Interviewer: The target is an acyl carrier protein from Actinomycetes: MSTQLTLDELKEFLARAVGEDESVDLDGDVLDTNLMDLGFDSLAIIDTTSRLERHFKIKIPESAAADIETPRHLLDLVNQQVALAGSTV

The starting binder is an antibody Fv, numbered sequentially along each chain: VH: QVQLVQSGAEVKKPGASVKVSCKASGYTGDYTRDNWMRQAPGQGLEWMGWINNFDGITTYADKFQGRVTFTLDTSISTAYMELSRLRSDDTAVYYCARRDLAVSEGEDHGEIWGQGTLVTVSS VL: DVVMTQSPLSLPVTLGQPASISCRSSQSLVFFGGLNLLHWYLQKPGQSPQLLIYLGSNRASGVPDRFSGSGSGTDFTLKISRVEAEDVGVYYCMQGFNFPPTFGQGTKLEIK

Predicted structure:
């Protein structure tokens, strides 16, 4: 059975992308909040995406990665790539 | 118009080994996975396993574990499948298929298949 | 292993008429977001297989829109709205949900 990314796991990956002196509130309903508004700059989003690629052994197309705006969008994109990586020969 | 070109047909005796090559005619992506399948005469498709070009990790179907080895030579864009201790029921057309893992759901996978290599195992 | 069962195994069709091929899996193939890890391939005479439909219903690049895939869970259908001569060959479903990937037995489509 293919393993999917959960929201709780995504929050852990996101939290690791910020420095120790940076406080980011991921408690509550943040799925549709813009990642920039949550405190994640472009570099943090790119870093998180790269770590997710390595963890799940997937590749996220650059065109799709450029359109990541919310935790939901990232969550859906990762799980879609997991499905594609394991779904055809 | 990129093609996977496989090595030519082979005739082998039981107990021998065969090594089938699969070479891309052009660029197929930075992050690809090569699957190997076979098709016995008049039968359906059987998956044998895959190898990733980016980390070299292999996965073999249990049926072939211990008899099959996948390798890559990335300098010449070529994948290899070696099957040892051949027996008559290994007679089949062997296929490689390459796909680009960096393709999104709404886009073509870039999945391309080689033309197949007939391996005949007879006494 | 997940068993993929196709019906019919032989499908003679009159040119211009619709065709329908069934594929049933021994377990659900539903993944994240309702995605079905079920794919269809066509192997034309003398050729290697080619991907037609991925993830249950998405046409691969270059596949005409007369081909459509539907179904969910364990029951899937490939439809051809009007069969053309170039559609002759063996159609396979394949599941990518559980290791190892497995294929159906194939459905041979012929013009009668």
């Amino acid at each position: 059975m293919s393993t999917q990314l959960t929201l709780d796991e995504l929050k852990e990956f996101l939290a690791r992308a910020v420095g120790e002196d940076e406080s980011v509130d991921l408690d509550g309903d943040v799925l549709d909040t813009n990642l920039m508004d949550l405190g994640f700059d472009s570099l943090a989003i790119i870093d998180t995406t790269s770590r997710l690629e390595r963890h799940f052994k997937i590749k996220i197309p650059e065109s799709a990665a450029a359109d990541i705006e919310t935790p939901r969008h990232l969550l859906d994109l990762v799980n879609q790539q997991v499905a594609l990586a394991g779904s055809t020969v | 118009q990129v093609q996977l070109v496989q090595s030519g047909a082979e005739v082998k005796k039981p107990g021998a080994s065969v090594k089938v090559s699969c070479k891309a005619s052009g660029y197929t992506g930075d992050y690809t996975r090569d699957n190997w399948m076979r098709q016995a005469p008049g039968q359906g498709l059987e998956w044998m396993g895959w190898i990733n070009n980016f980390d070299g990790i292999t996965t073999y179907a249990d049926k072939f574990q211990g008899r099959v080895t996948f390798t890559l030579d990335t300098s010449i864009s070529t994948a290899y499948m070696e099957l040892s201790r051949l027996r008559s029921d290994d007679t089949a057309v062997y296929y490689c298929a390459r796909r680009d893992l960096a393709v999104s759901e709404g886009e073509d996978h870039g999945e391309i298949w080689g033309q197949g290599t007939l391996v005949t195992v007879s006494s | 292993d997940v068993v993929m069962t196709q019906s019919p195994l032989s499908l003679p069709v009159t040119l211009g008429q619709p065709a329908s091929i069934s594929c049933r899996s021994s377990q659900s193939l539903v993944f994240f977001g309702g995605l079905n890890l079920l794919h269809w391939y066509l192997q034309k005479p003398g050729q290697s297989p080619q991907l037609l439909i991925y993830l249950g219903s998405n046409r691969a690049s270059g596949v005409p829109d007369r081909f459509s895939g539907s179904g969910s869970g364990t029951d899937f259908t490939l439809k051809i709205s009007r069969v053309e001569a170039e559609d002759v060959g063996v159609y396979y479903c394949m599941q990518g949900f559980n290791f190892p990937p497995t294929f159906g037995q194939g459905t041979k489509l012929e013009i009668k």

Which part of the target is the site?

Designer: It takes in target T3 to L5, the mostly loop stretch from F56 to S63, helical residues from L75 to A85, and the tail from G86 to V89. Every structure and outcome here is predicted by a model, and none is measured. The starting antibody has no reliable placement on the target.

Interviewer: With that as the baseline, the first round makes heavy-chain Y to F at position 31 and light-chain N to L at position 98. What happens?

Designer: Predicted binding is reduced. Both substitutions remove polar groups, from CDR-H1 and CDR-L3 respectively, but neither design is placed firmly enough for contacts to explain the result.

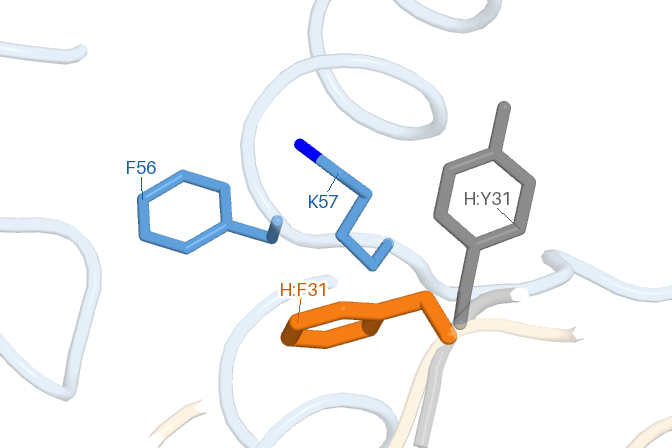
Heavy-chain Y to F at position 31 near target F56 and K57, with the old binder laid onto the new pose, the old side chain gray, the new orange and target residues blue. Each close-up shows one of several predicted models, with close polar atoms joined by dashes; only those that persist from model to model count as bonds in the text.

Interviewer: What about heavy-chain Y to D at position 31 with V to P at position 103?

Designer: That is a poorer predicted binder. Aspartate puts a charge in CDR-H1 and proline restricts the CDR-H3 backbone, but the binding mode stays uncertain.

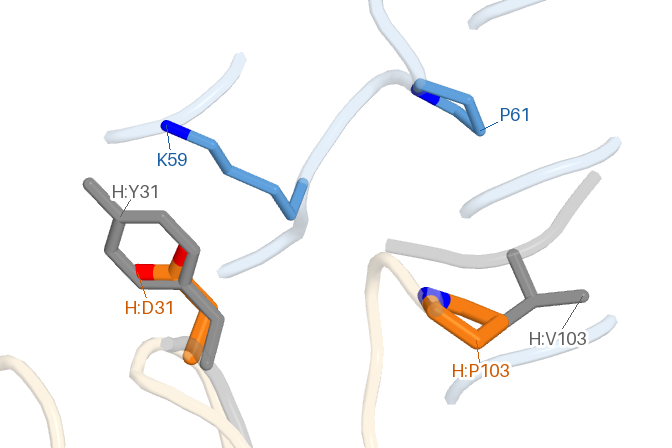
Heavy-chain Y to D at position 31 and V to P at position 103, with target K59 and P61.

Interviewer: And heavy-chain R to S at position 99 with light-chain F to L at position 31?

Designer: The pair is computed to be unfavorable. CDR-H3 loses a long, charged side chain and CDR-L1 a ring, with no dependable structure to show which matters.

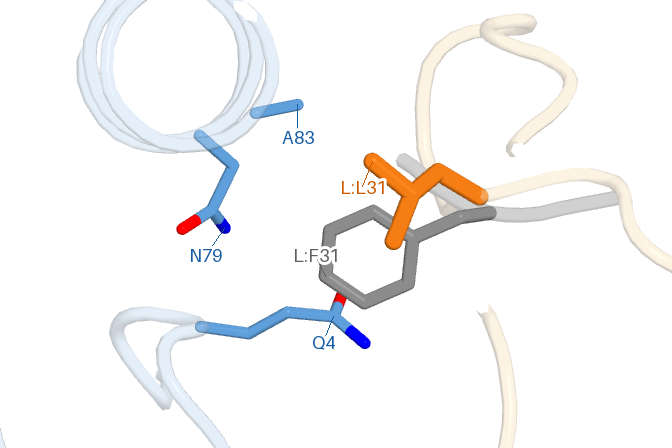
Light-chain F to L at position 31 near target Q4, N79 and A83, with the old binder overlaid on the new pose.

Interviewer: Suppose we take heavy-chain R to L at position 99 and light-chain F to L at position 97.

Designer: That design is less likely to bind, by the model. A new leucine in each CDR3 leaves the placement unresolved, so neither is kept.

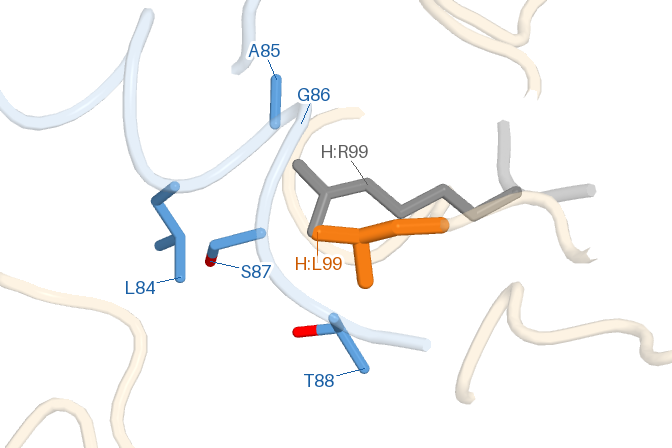
Heavy-chain R to L at position 99 beside target L84 to T88, with the old binder overlaid on the new pose.

Interviewer: How does heavy-chain N to L at position 35 fare with light-chain F to L at position 31?

Designer: Predicted binding drops, again without trustworthy contacts. Both rounds that remove the light-chain F31 ring lose ground, but each also alters the heavy chain, so the cause is open.

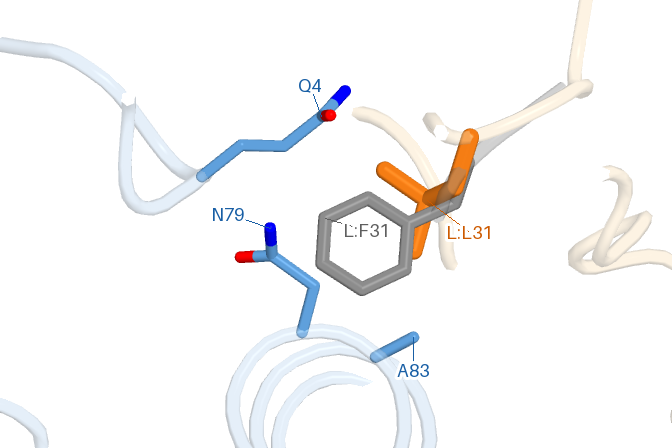
Light-chain F to L at position 31 with target Q4, N79 and A83, the old binder superposed on the new pose.

Interviewer: What does heavy-chain T to S at position 32 do alone?

Designer: It is computed to be unfavorable. CDR-H1 loses only a methyl group, and the uncertain structure offers no reason.

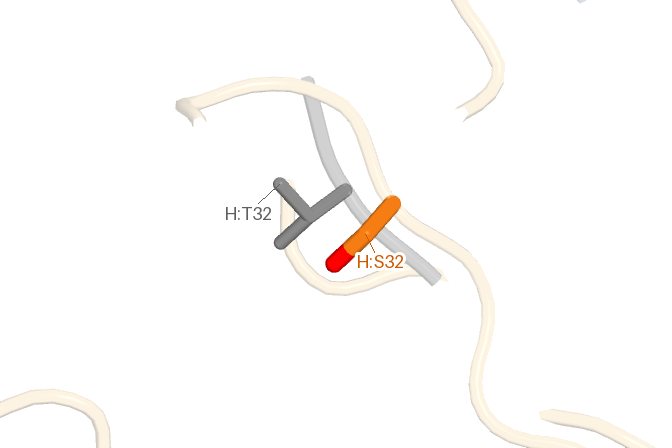
Heavy-chain T to S at position 32, with no target residue close enough to draw.

Interviewer: Next is heavy-chain E to D at position 107 with light-chain F to I at position 32.

Designer: The result is a poorer predicted binder. A shorter acid in CDR-H3 and a branched aliphatic side chain in CDR-L1 give no settled pose. The starting design remains the baseline.

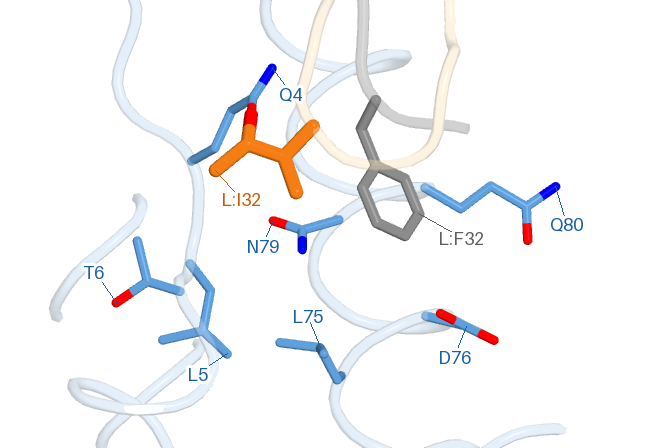
Light-chain F to I at position 32, with target residues including Q4, L75, D76 and N79.

Interviewer: And heavy-chain S to L at position 104 with light-chain F to Y at position 32?

Designer: Predicted binding is greatly improved, and the antibody now has a well-defined pose. Heavy-chain L104 in CDR-H3 rests against target P61 and A64, a nonpolar match. Light-chain Y32 lies against target Q4, L75, D76 and N79, and hydrogen bonds to D76. Tyrosine plausibly suits this partly polar patch because it keeps the ring and adds a hydroxyl, though I can't divide the credit between the substitutions. Both enter the baseline.

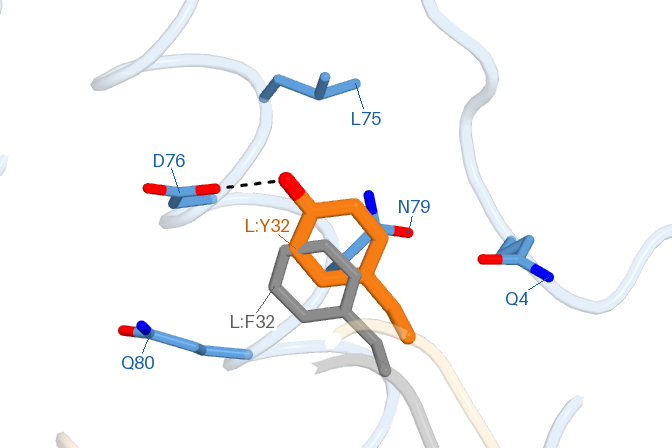
Light-chain F to Y at position 32, with target Q4, L75, D76, N79 and Q80.

Interviewer: From there, what comes of heavy-chain G to I at position 106 and light-chain F to L at position 97?

Designer: The modelled interface improves. Heavy-chain G106 has no lasting contact, whereas isoleucine reaches target L84 and may shield some hydrophobic surface. Light-chain F97 only grazes target M1, while L97 forms a hydrogen bond with target S2, backbone to backbone, so its side chain's role may be indirect. That leucine also appears in an earlier unfavorable pair, and neither round isolates it. Both substitutions are carried forward.

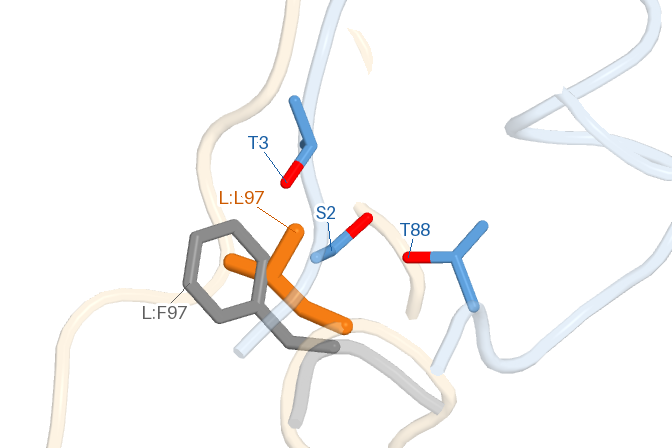
Light-chain F to L at position 97, with target S2, T3 and T88.

Interviewer: What about heavy-chain E to S at position 105 and H to L at position 109?

Designer: Predicted binding is reduced. In CDR-H3, serine gives up glutamate's faint contact with target L84, while leucine meets target L84 and T88, where histidine has no consistent contact at this stage. However, light-chain Y54 loses target L84 and light-chain L55 loses target A83. The new packing may come at its neighbors' expense, and the baseline stands.

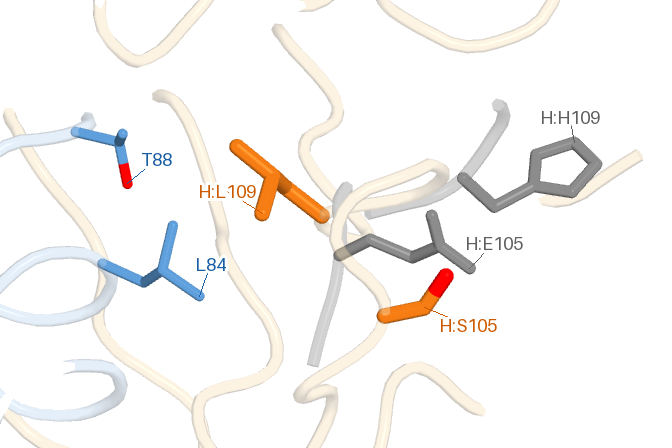
Heavy-chain E to S at position 105 and H to L at position 109 near target L84 and T88, with the old binder overlaid on the new pose.

Interviewer: How does heavy-chain N to L at position 52 turn out?

Designer: The modelled interface deteriorates. In CDR-H2, leucine presses against target K57, which asparagine only brushes. Heavy-chain R33 loses its hydrogen bond to the K57 backbone and bonds to that of target T88, while heavy-chain N35 gains one to the backbone of target V89. Perhaps polar partners suit the K57 backbone better. The asparagine stays.

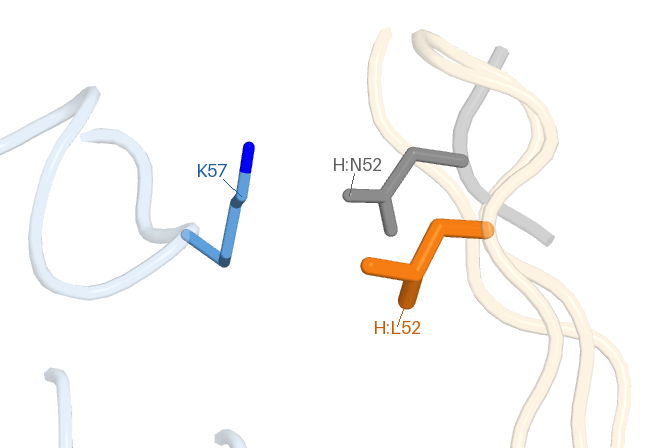
Heavy-chain N to L at position 52, with target K57.

Interviewer: And heavy-chain D to P at position 100?

Designer: This is computed to be favorable, and it joins the baseline. Neither residue holds a contact with the target, so proline may act by shaping CDR-H3. Heavy-chain N52 gains a hydrogen bond to the target K57 backbone, and heavy-chain F54 and R99 settle against target I58 and A85 respectively. In exchange, heavy-chain L101 loses its backbone hydrogen bond to target Q81, heavy-chain L104 leaves target A64, and light-chain L97 loses its bond with target S2.

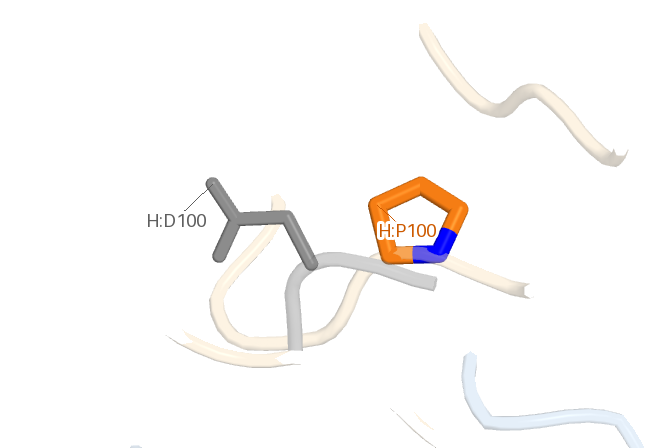
Heavy-chain D to P at position 100, with no target residue near enough to show.

Interviewer: What follows from heavy-chain Y to D at position 31 with A to G at position 102?

Designer: The design is less likely to bind, by the model, and is set aside. Aspartate keeps tyrosine's contact with target K59 and adds a salt bridge. Glycine retains the backbone hydrogen bond to target Q81 but loses alanine's packing against K59 and P61. Heavy-chain L101 picks up K59, while heavy-chain F54 loses target I58. A salt bridge may not repay lost packing and a looser loop, though the two effects aren't separated.

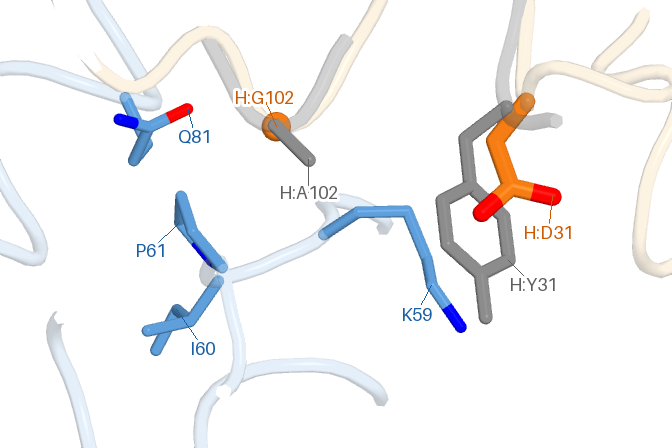
Heavy-chain Y to D at position 31 and A to G at position 102, with target K59, I60, P61 and Q81.

Interviewer: What about light-chain P to L at position 101?

Designer: Predicted binding is sharply reduced, so proline stays. It sits against target V89, whereas leucine only skims G86 and V89. That valine gains contacts with heavy-chain E111 and light-chain Y41, suggesting that the bulkier CDR-L3 residue displaces the tail. Further off, heavy-chain N52 and A102 lose their hydrogen bonds to target K57 and Q81, and heavy-chain F54 leaves target I58.

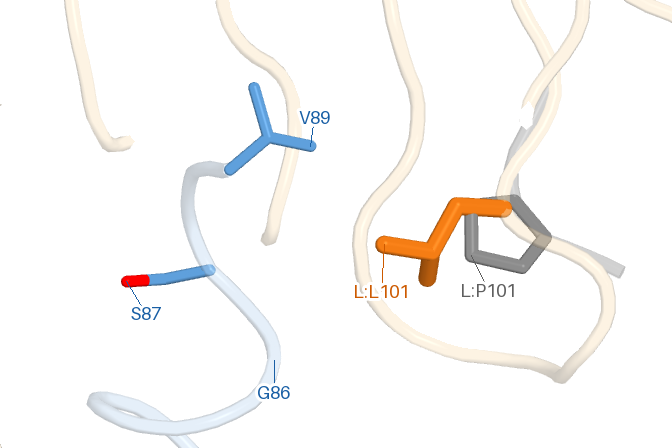
Light-chain P to L at position 101, with target G86, S87 and V89.

Interviewer: And heavy-chain R to H at position 33 with L to Y at position 101?

Designer: That is a much poorer predicted binder. Histidine loses arginine's hydrogen bond to the target K57 backbone and makes only glancing contact with target A85 and T88. Tyrosine lies against target K59, whereas leucine meets A85. Heavy-chain W50, N52 and I57 also lose their K57 contacts. Heavy-chain D55 gains a salt bridge to K57, and heavy-chain W50 and V103 reach target T88 and P61, but these apparently don't compensate. Either substitution could be responsible, and neither is kept.

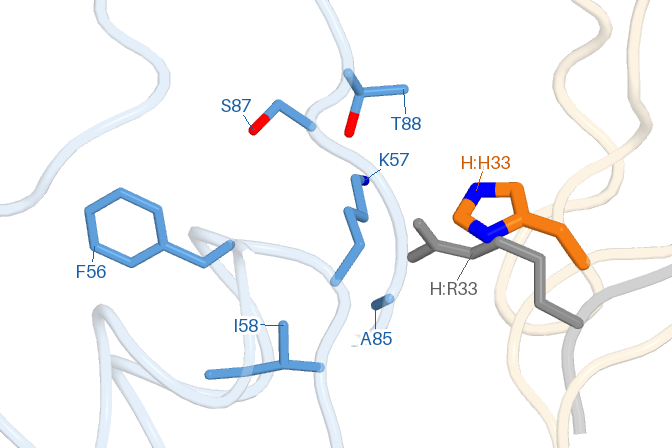
Heavy-chain R to H at position 33, with target residues including K57, A85 and T88.

Interviewer: Which design is best overall?

Designer: It carries heavy-chain D to P at position 100, S to L at position 104 and G to I at position 106, plus light-chain F to Y at position 32 and F to L at position 97. It is a far better predicted binder than the start, with a confidently modelled interface.

Its sequence is: VH: QVQLVQSGAEVKKPGASVKVSCKASGYTGDYTRDNWMRQAPGQGLEWMGWINNFDGITTYADKFQGRVTFTLDTSISTAYMELSRLRSDDTAVYYCARRPLAVLEIEDHGEIWGQGTLVTVSS VL: DVVMTQSPLSLPVTLGQPASISCRSSQSLVFYGGLNLLHWYLQKPGQSPQLLIYLGSNRASGVPDRFSGSGSGTDFTLKISRVEAEDVGVYYCMQGLNFPPTFGQGTKLEIK

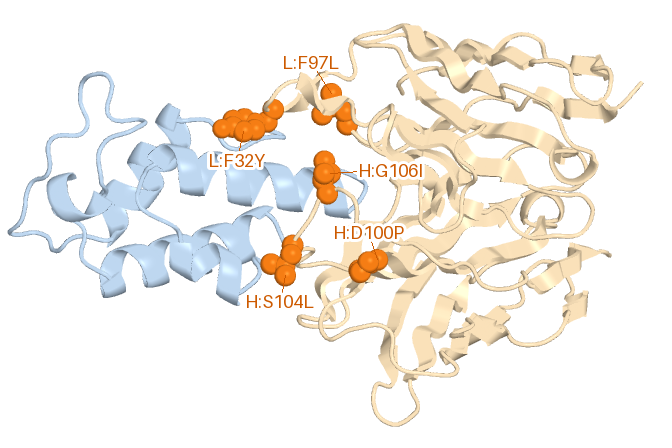
The whole final complex, with the target pale blue, the binder pale orange and side chains that differ from the start as orange spheres.

Interviewer: So what does this target want from a binder?

Designer: The predictions favor aromatic rings at light-chain positions 31 and 32 against target Q4 and the helix around N79, with tyrosine at 32 bonding to target D76. At the tail, they favor a hydrophobic pocket for target V89, made of heavy-chain W47 and W50 and light-chain F99 and P101. Light-chain H39, G96 and L97 add hydrogen bonds to target G86 and T88.

Along the target loop, they favor hydrogen bond donors for the K57 backbone, heavy-chain R33 and N52, with the rings of heavy-chain Y31 and F54 against target K59. In CDR-H3, they favor proline at 100 and nonpolar A102 and L104 against target P61, with the antibody backbone bonding to target Q81. Heavy-chain I106 has no steady contact in the final model, so its role is less certain.

They argue against leucine at light-chain position 101 or heavy-chain position 52, and against gaining a salt bridge or a hydrophobic contact at the cost of the packing and hydrogen bonds around it.